The target was a NUDIX domain-containing protein from Sphingomonadales.

Target sequence: MASFRDRWTVLGERVLLARPPYVTVTQQQVRTSAGATIDDFYRVDLASFAVCVPQLADGGIMTLWQYKHGPQAYGLSFPAGYLEPGEEPLAACQRELLEETGLAGGDWSHLGSFVDNGNQRGSLGHFYLATGCHFAGEPDHGDLEEMELRVMRPNEIDAALAAGQIQILHHAAAWSLARGALLG

Starting binder sequence: MRRRYSLSPEHRAAARFWLRRQAPAGLRSEDIERLDDDELIEALARAFGYDDEAEIERFAENFR

Structure prediction before any mutation:
């Protein structure tokens, strides 16, 4: 059988910055599969998150128009947030949906989980589609003044994506994955 | 006068919350509090872009 090259070996590491739960930066010494040694390979650990594409019982998709400081701009997004310590990804997603929109979902599908940065690790994101969503309670009032809820049809979200209104990679991925499952 | 919708207290609170945030600048909180459940559902549905009676009835299904 053709051999595949082994994973790289972490020979040593040093934490350069630790600010949990937000960010940890580690400098690694690694040996590549070709045998080269790299003394300054960086790992950045960011918080895990969950993202929900919530479809209402009538077929409309609840979306958010909100500011994100990474791009320093307003854009279209879906309910999302960080996992709390010990929290399962689905539970985190359901909690964030309720807090941000007041919705609870009927049927949940896991669309996938992905590391968002191939070289430095970054975050692990968990992606869900929730169908048959209904209003279940009053949203948590926290940061809600900084967001506007919108109900959009799938083709309106397609158009928003094409127009560059979804500026965050994991929200674009969330819609693309959900759109495939809704066609499916 | 015919009532078409009856909201739970939790649903009425949520609907009022979102209507205050979604409504045109001229609609004040005391005006929202005076809306009955039919008026509240219709106003919120219109704020989300549901415009005719059939669309508003579909929107109301989200308050089960």

Nothing was measured in a lab: every structure and outcome described here is a computed prediction.

The first design made the edit N62K in the binder's fourth helix. N62 had rested against target L56 and F135, with hydrogen bonds to the backbones of A57 and F135. The predicted affinity conferred by N62K trailed that of the running best, the starting design. The variant could not be placed reliably on the target. A long, charged lysine probably fitted poorly where a compact amide had sat close to the target's backbone.

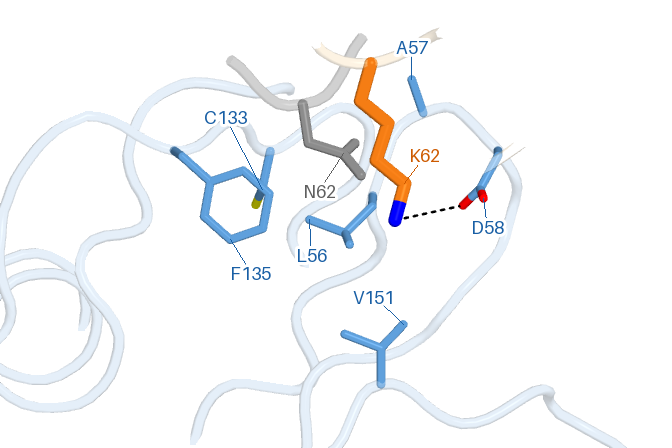
N62K near target L56, A57, D58 and F135, with the old side chain gray, the new one orange and target residues blue. Each close-up shows one of several predicted models, with close polar atoms joined by dashes; only those that persist from model to model count as bonds in the text.

Next came R21Y, in the first helix. R21 had hydrogen-bonded to the backbone of target L144 and M147 and lain against L144 and E145. The modelled interaction between the target and the R21Y variant suffered. No dependable binding arrangement emerged. Arginine offers backbone carbonyls hydrogen-bond donors on a long, flexible arm, which a rigid phenol ring presumably could not imitate.

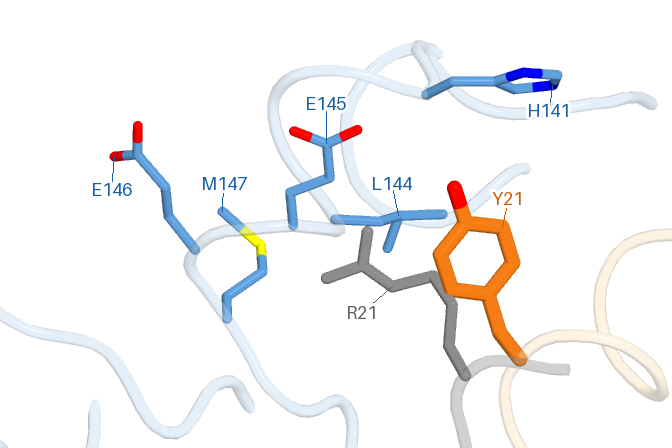
R21Y beside target L144, E145 and M147.

F63L changed a fourth-helix residue that had leaned on target F135. Carrying F63L, the binder was predicted to bind worse than the running best. Its position on the target became uncertain. Leucine is also hydrophobic, so the loss may reflect its smaller size or its lack of a flat aromatic face.

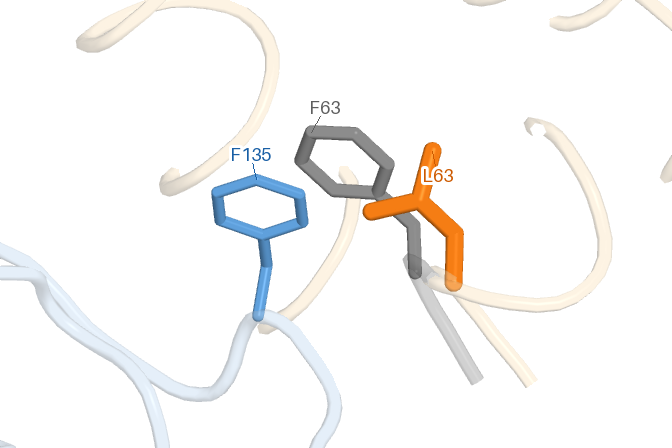
F63L next to target F135.

Y50N lay in a binder loop, where the tyrosine had hydrogen-bonded to target D58 and packed against D58 and V151. Y50N was expected to weaken binding. The prediction left the complex unresolved. Asparagine can donate a hydrogen bond, but it was probably too short to reach the aspartate while also covering V151.

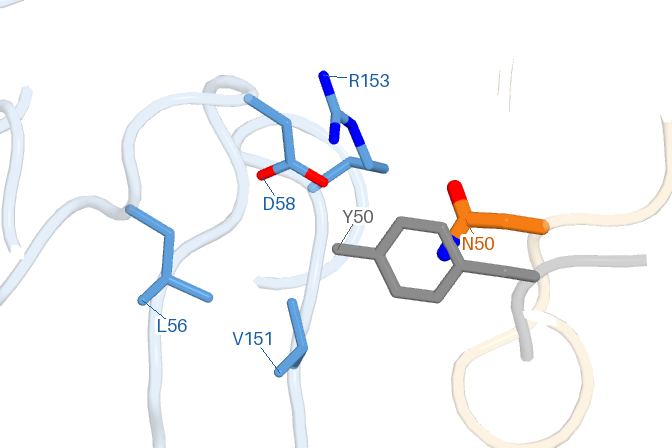
Y50N with target D58 and V151.

W18I+F48R altered the first and third helices together. W18 had hydrogen-bonded to the backbone of target T101 and nestled against T101, P139 and L149, while F48 had covered L149, R150 and V151. With W18I+F48R in place, predicted binding was weaker than for the running best. No trustworthy placement was found. Isoleucine lacks tryptophan's broad ring and NH donor, and arginine brought charge to a largely hydrophobic patch. Either edit, or both, could have been responsible.

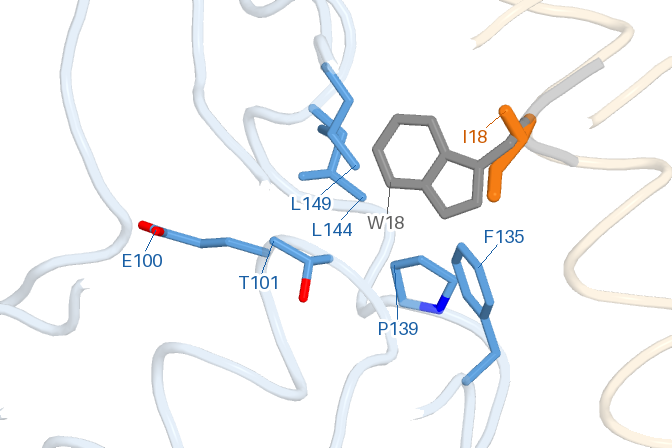
W18I near target T101, P139 and L149, with the variant laid onto the earlier design's pose.

R21E returned to the binder arginine that had reached the backbone of target L144 and M147. The computed affinity conferred by R21E fell below that of the running best. How this variant would sit was unclear. Like tyrosine, glutamate could not reproduce arginine's set of donors, and its negative charge may also have been unwelcome near target E145.

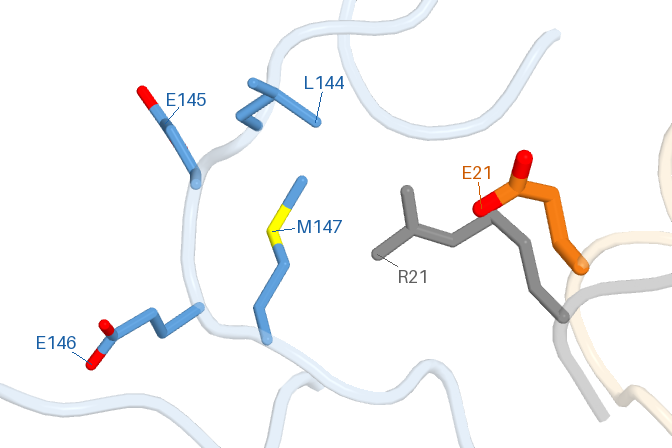
R21E among target L144, E145, E146 and M147.

H11Q replaced a first-helix histidine that had hydrogen-bonded to the backbone of target F135. The predicted interaction between the target and the H11Q variant benefited greatly, and this design became the running best. Q11 kept that hydrogen bond. Elsewhere, binder Q22 gained contact with target E148, binder R58 settled against target D58, and binder N62 formed a hydrogen bond to that aspartate, while binder F17 lost touch with target H141. The flexible glutamine may have let the whole binder seat better, although its own contact did not explain so large a gain.

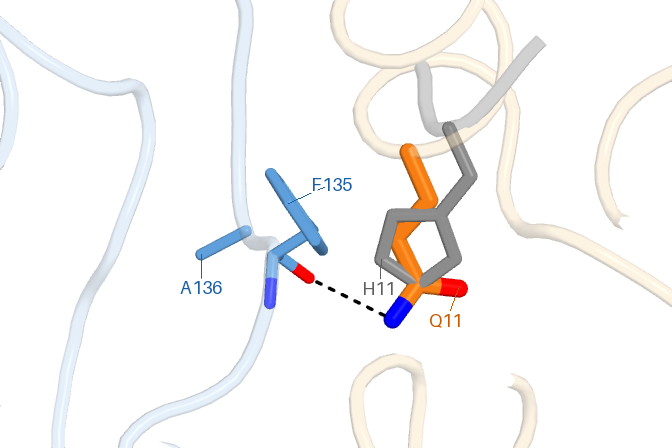
H11Q beside target F135 and A136.

A13H+Q22H was built on that new running best. A13, in the first helix, had touched target E138. Q22, in a binder loop, had lain against target E148 and L149 and hydrogen-bonded to the backbone of L149. Carrying A13H+Q22H, the binder was predicted to bind far worse than the running best. It had no convincing position on the target. One histidine might have crowded E138, or the other might have missed the strand's backbone, but their effects could not be separated.

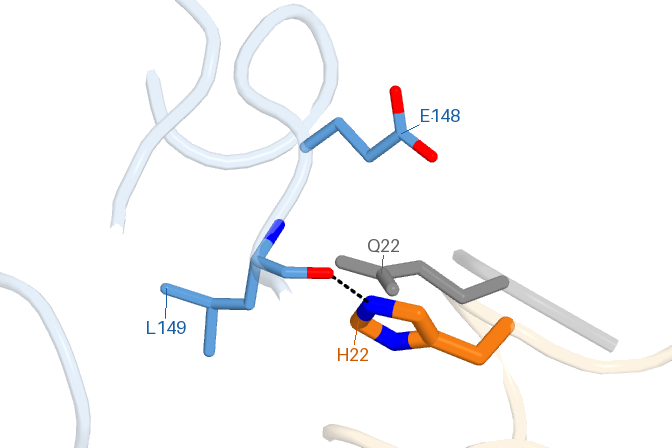
The Q22H edit beside target E148 and L149.

E10T changed a first-helix glutamate that had only grazed target A136, G137 and E138. E10T was expected to weaken binding sharply. The modelled complex became unreliable, which such faint contacts did not explain. One possibility was an effect on the binder's own shape, since threonine branches close to the backbone and suits helices less well than glutamate.

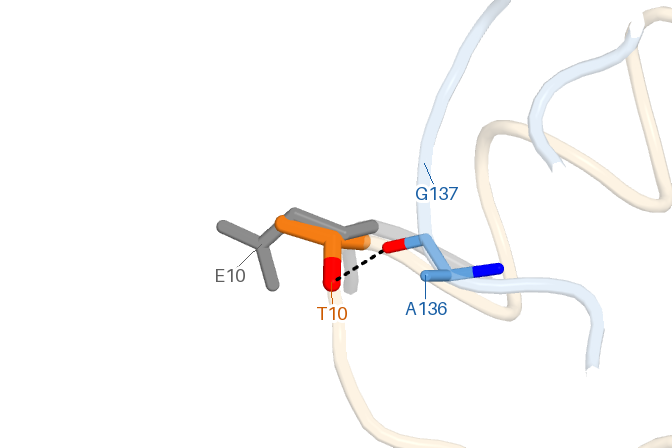
E10T near target A136 and G137.

A14K sat one turn further along that helix, where alanine had rested on target G137. With A14K in place, computed binding was much weaker than for the running best. No clear binding mode remained. Glycine has no side chain, so an alanine opposite it lets a helix approach very closely, and there was probably no room for lysine.

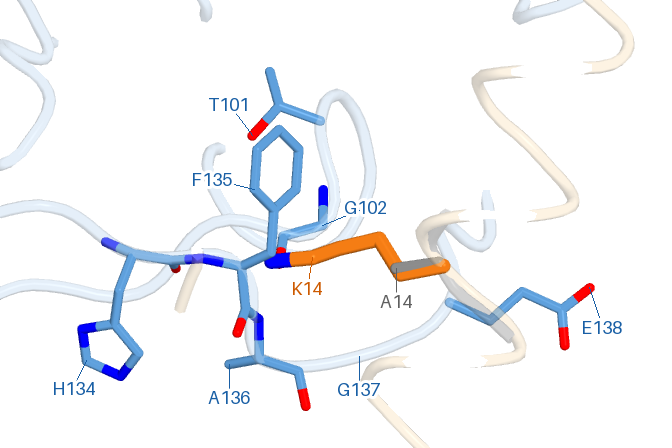
A14K facing target G137 and its neighbours, with the variant laid onto the earlier design's pose.

F17N replaced a first-helix ring that had lain across target E138, P139 and L144. The predicted affinity conferred by F17N trailed that of the running best by a wide margin. The variant's placement was left in doubt. Aromatic rings pack well against proline, and a small polar amide likely could not cover the same surface.

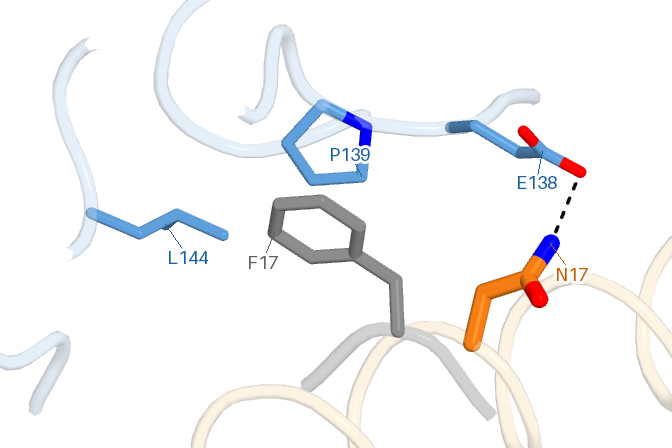
F17N with target E138, P139 and L144.

F17L+R20A changed the same phenylalanine along with binder R20, which had merely brushed target E138. The modelled interaction between the target and the F17L+R20A variant suffered badly. L17 still met E138 but no longer reached P139 or L144, and A20 made no lasting contact. Binder F48 picked up target M62, while binder Q22 lost target E148. The result fitted a need for a ring at position 17, though R20A may have contributed.

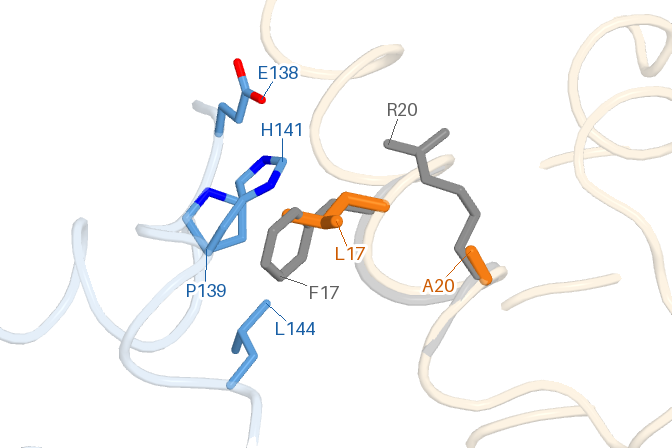
F17L+R20A near target E138, P139, H141 and L144.

R21I revisited binder R21, which in the current running best made only glancing contact with target L144 and E145. Carrying R21I, the binder was predicted to bind much worse than the running best. I21 packed against E145 and binder W18 gained target L144, but binder Q22 lost target E148. The arginine's light contacts did not account for so large a drop. Still, tyrosine, glutamate and isoleucine had all fared worse, suggesting that a long, positively charged donor suited this acidic loop.

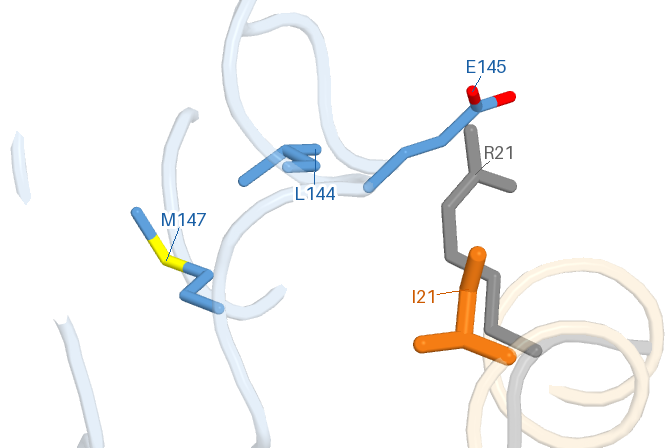
R21I beside target L144, E145 and M147.

F17Y+I41V paired an edit to the binder ring lying on target E138, P139 and L144 with one at third-helix I41, which had no persistent contact with the target. F17Y+I41V was expected to improve binding, and both edits were carried forward in the new running best. Y17 held on to E138 and P139 but not L144, and V41 stayed clear of the target. Binder L44 now packed against target F135. Unlike asparagine and leucine, tyrosine preserved an aromatic face for the proline, while the smaller valine may have let the third helix shift. Neither edit was tested alone, so the gain belonged to the pair.

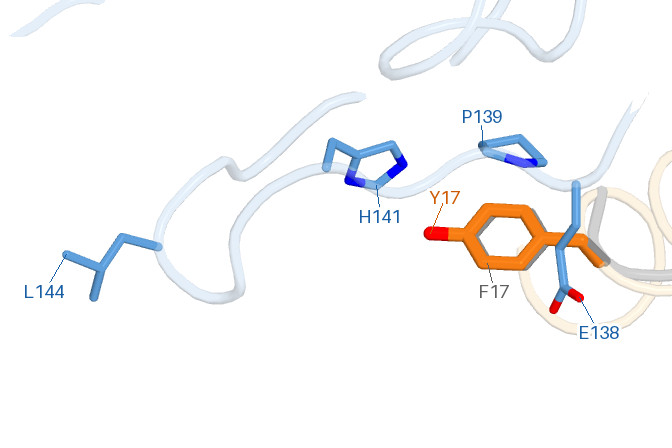
The F17Y edit with target E138, P139, H141 and L144.

E57D shortened a fourth-helix glutamate that had not engaged the target in any sustained way. With E57D in place, predicted binding was about the same as for the running best, and the edit was not kept. D57 likewise stayed away from the target. Keeping the same charge outside the interface presumably changed little.

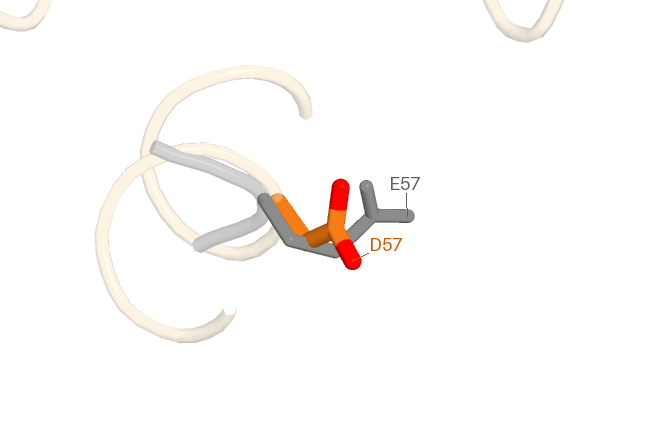
E57D, with no target residue close enough to be drawn.

Y50F removed the hydroxyl from the binder tyrosine that had hydrogen-bonded to target D58 and packed against D58 and V151. The computed affinity conferred by Y50F fell far short of that of the running best. The binder could no longer be positioned with confidence. Phenylalanine kept the ring without a donor, whereas asparagine had offered a donor without the ring's reach, so this position appeared to need both.

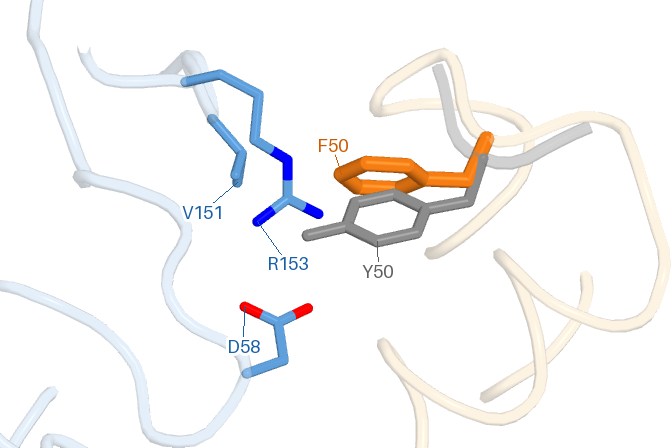
Y50F near target D58, V151 and R153, with the variant laid onto the earlier design's pose.

The best design overall carried H11Q+F17Y+I41V. It was predicted to bind far better than the starting design, with a confidently modelled interface.

Final binder sequence: MRRRYSLSPEQRAAARYWLRRQAPAGLRSEDIERLDDDELVEALARAFGYDDEAEIERFAENFR

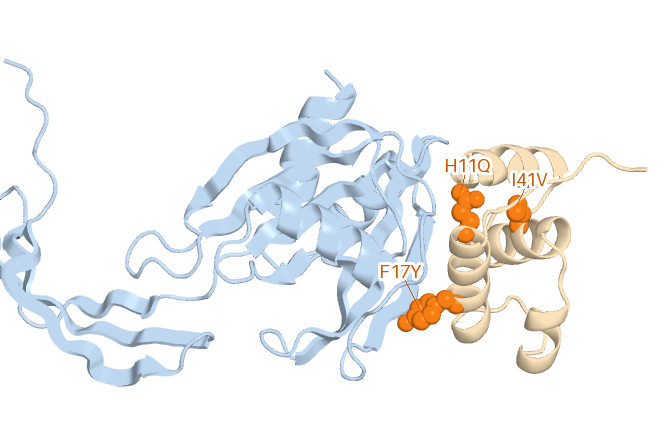
The whole final complex, with the target pale blue, the binder pale orange and the side chains that differ from the start as orange spheres.

The predictions favored a binder that combined hydrogen bonds to the target's exposed backbone with aromatic packing. Along the target loop from F135 to P139, they preferred glutamine over histidine at binder position 11, a small alanine at 14 opposite G137, and an aromatic ring at 17 over P139. Target F135 was flanked by binder L44, F59, N62 and F63, with a compact amide favored at 62 and a ring at 63. Target D58 and V151 called for tyrosine at 50, hydroxyl included, and the backbone around target M147 was best served by arginine at 21. Binder W18, Q22 and F48 met the target strand around L149 and seemed worth keeping, although each was changed only as part of a pair.

The predictions disfavored lysine at the close-fitting binder positions 14 and 62, smaller non-aromatic residues in place of the interface rings, and the loss of a donor facing target D58. They also warned against treating lightly touching residues as free to change, since replacing binder E10 or R21 was costly even when their modelled contacts were slight.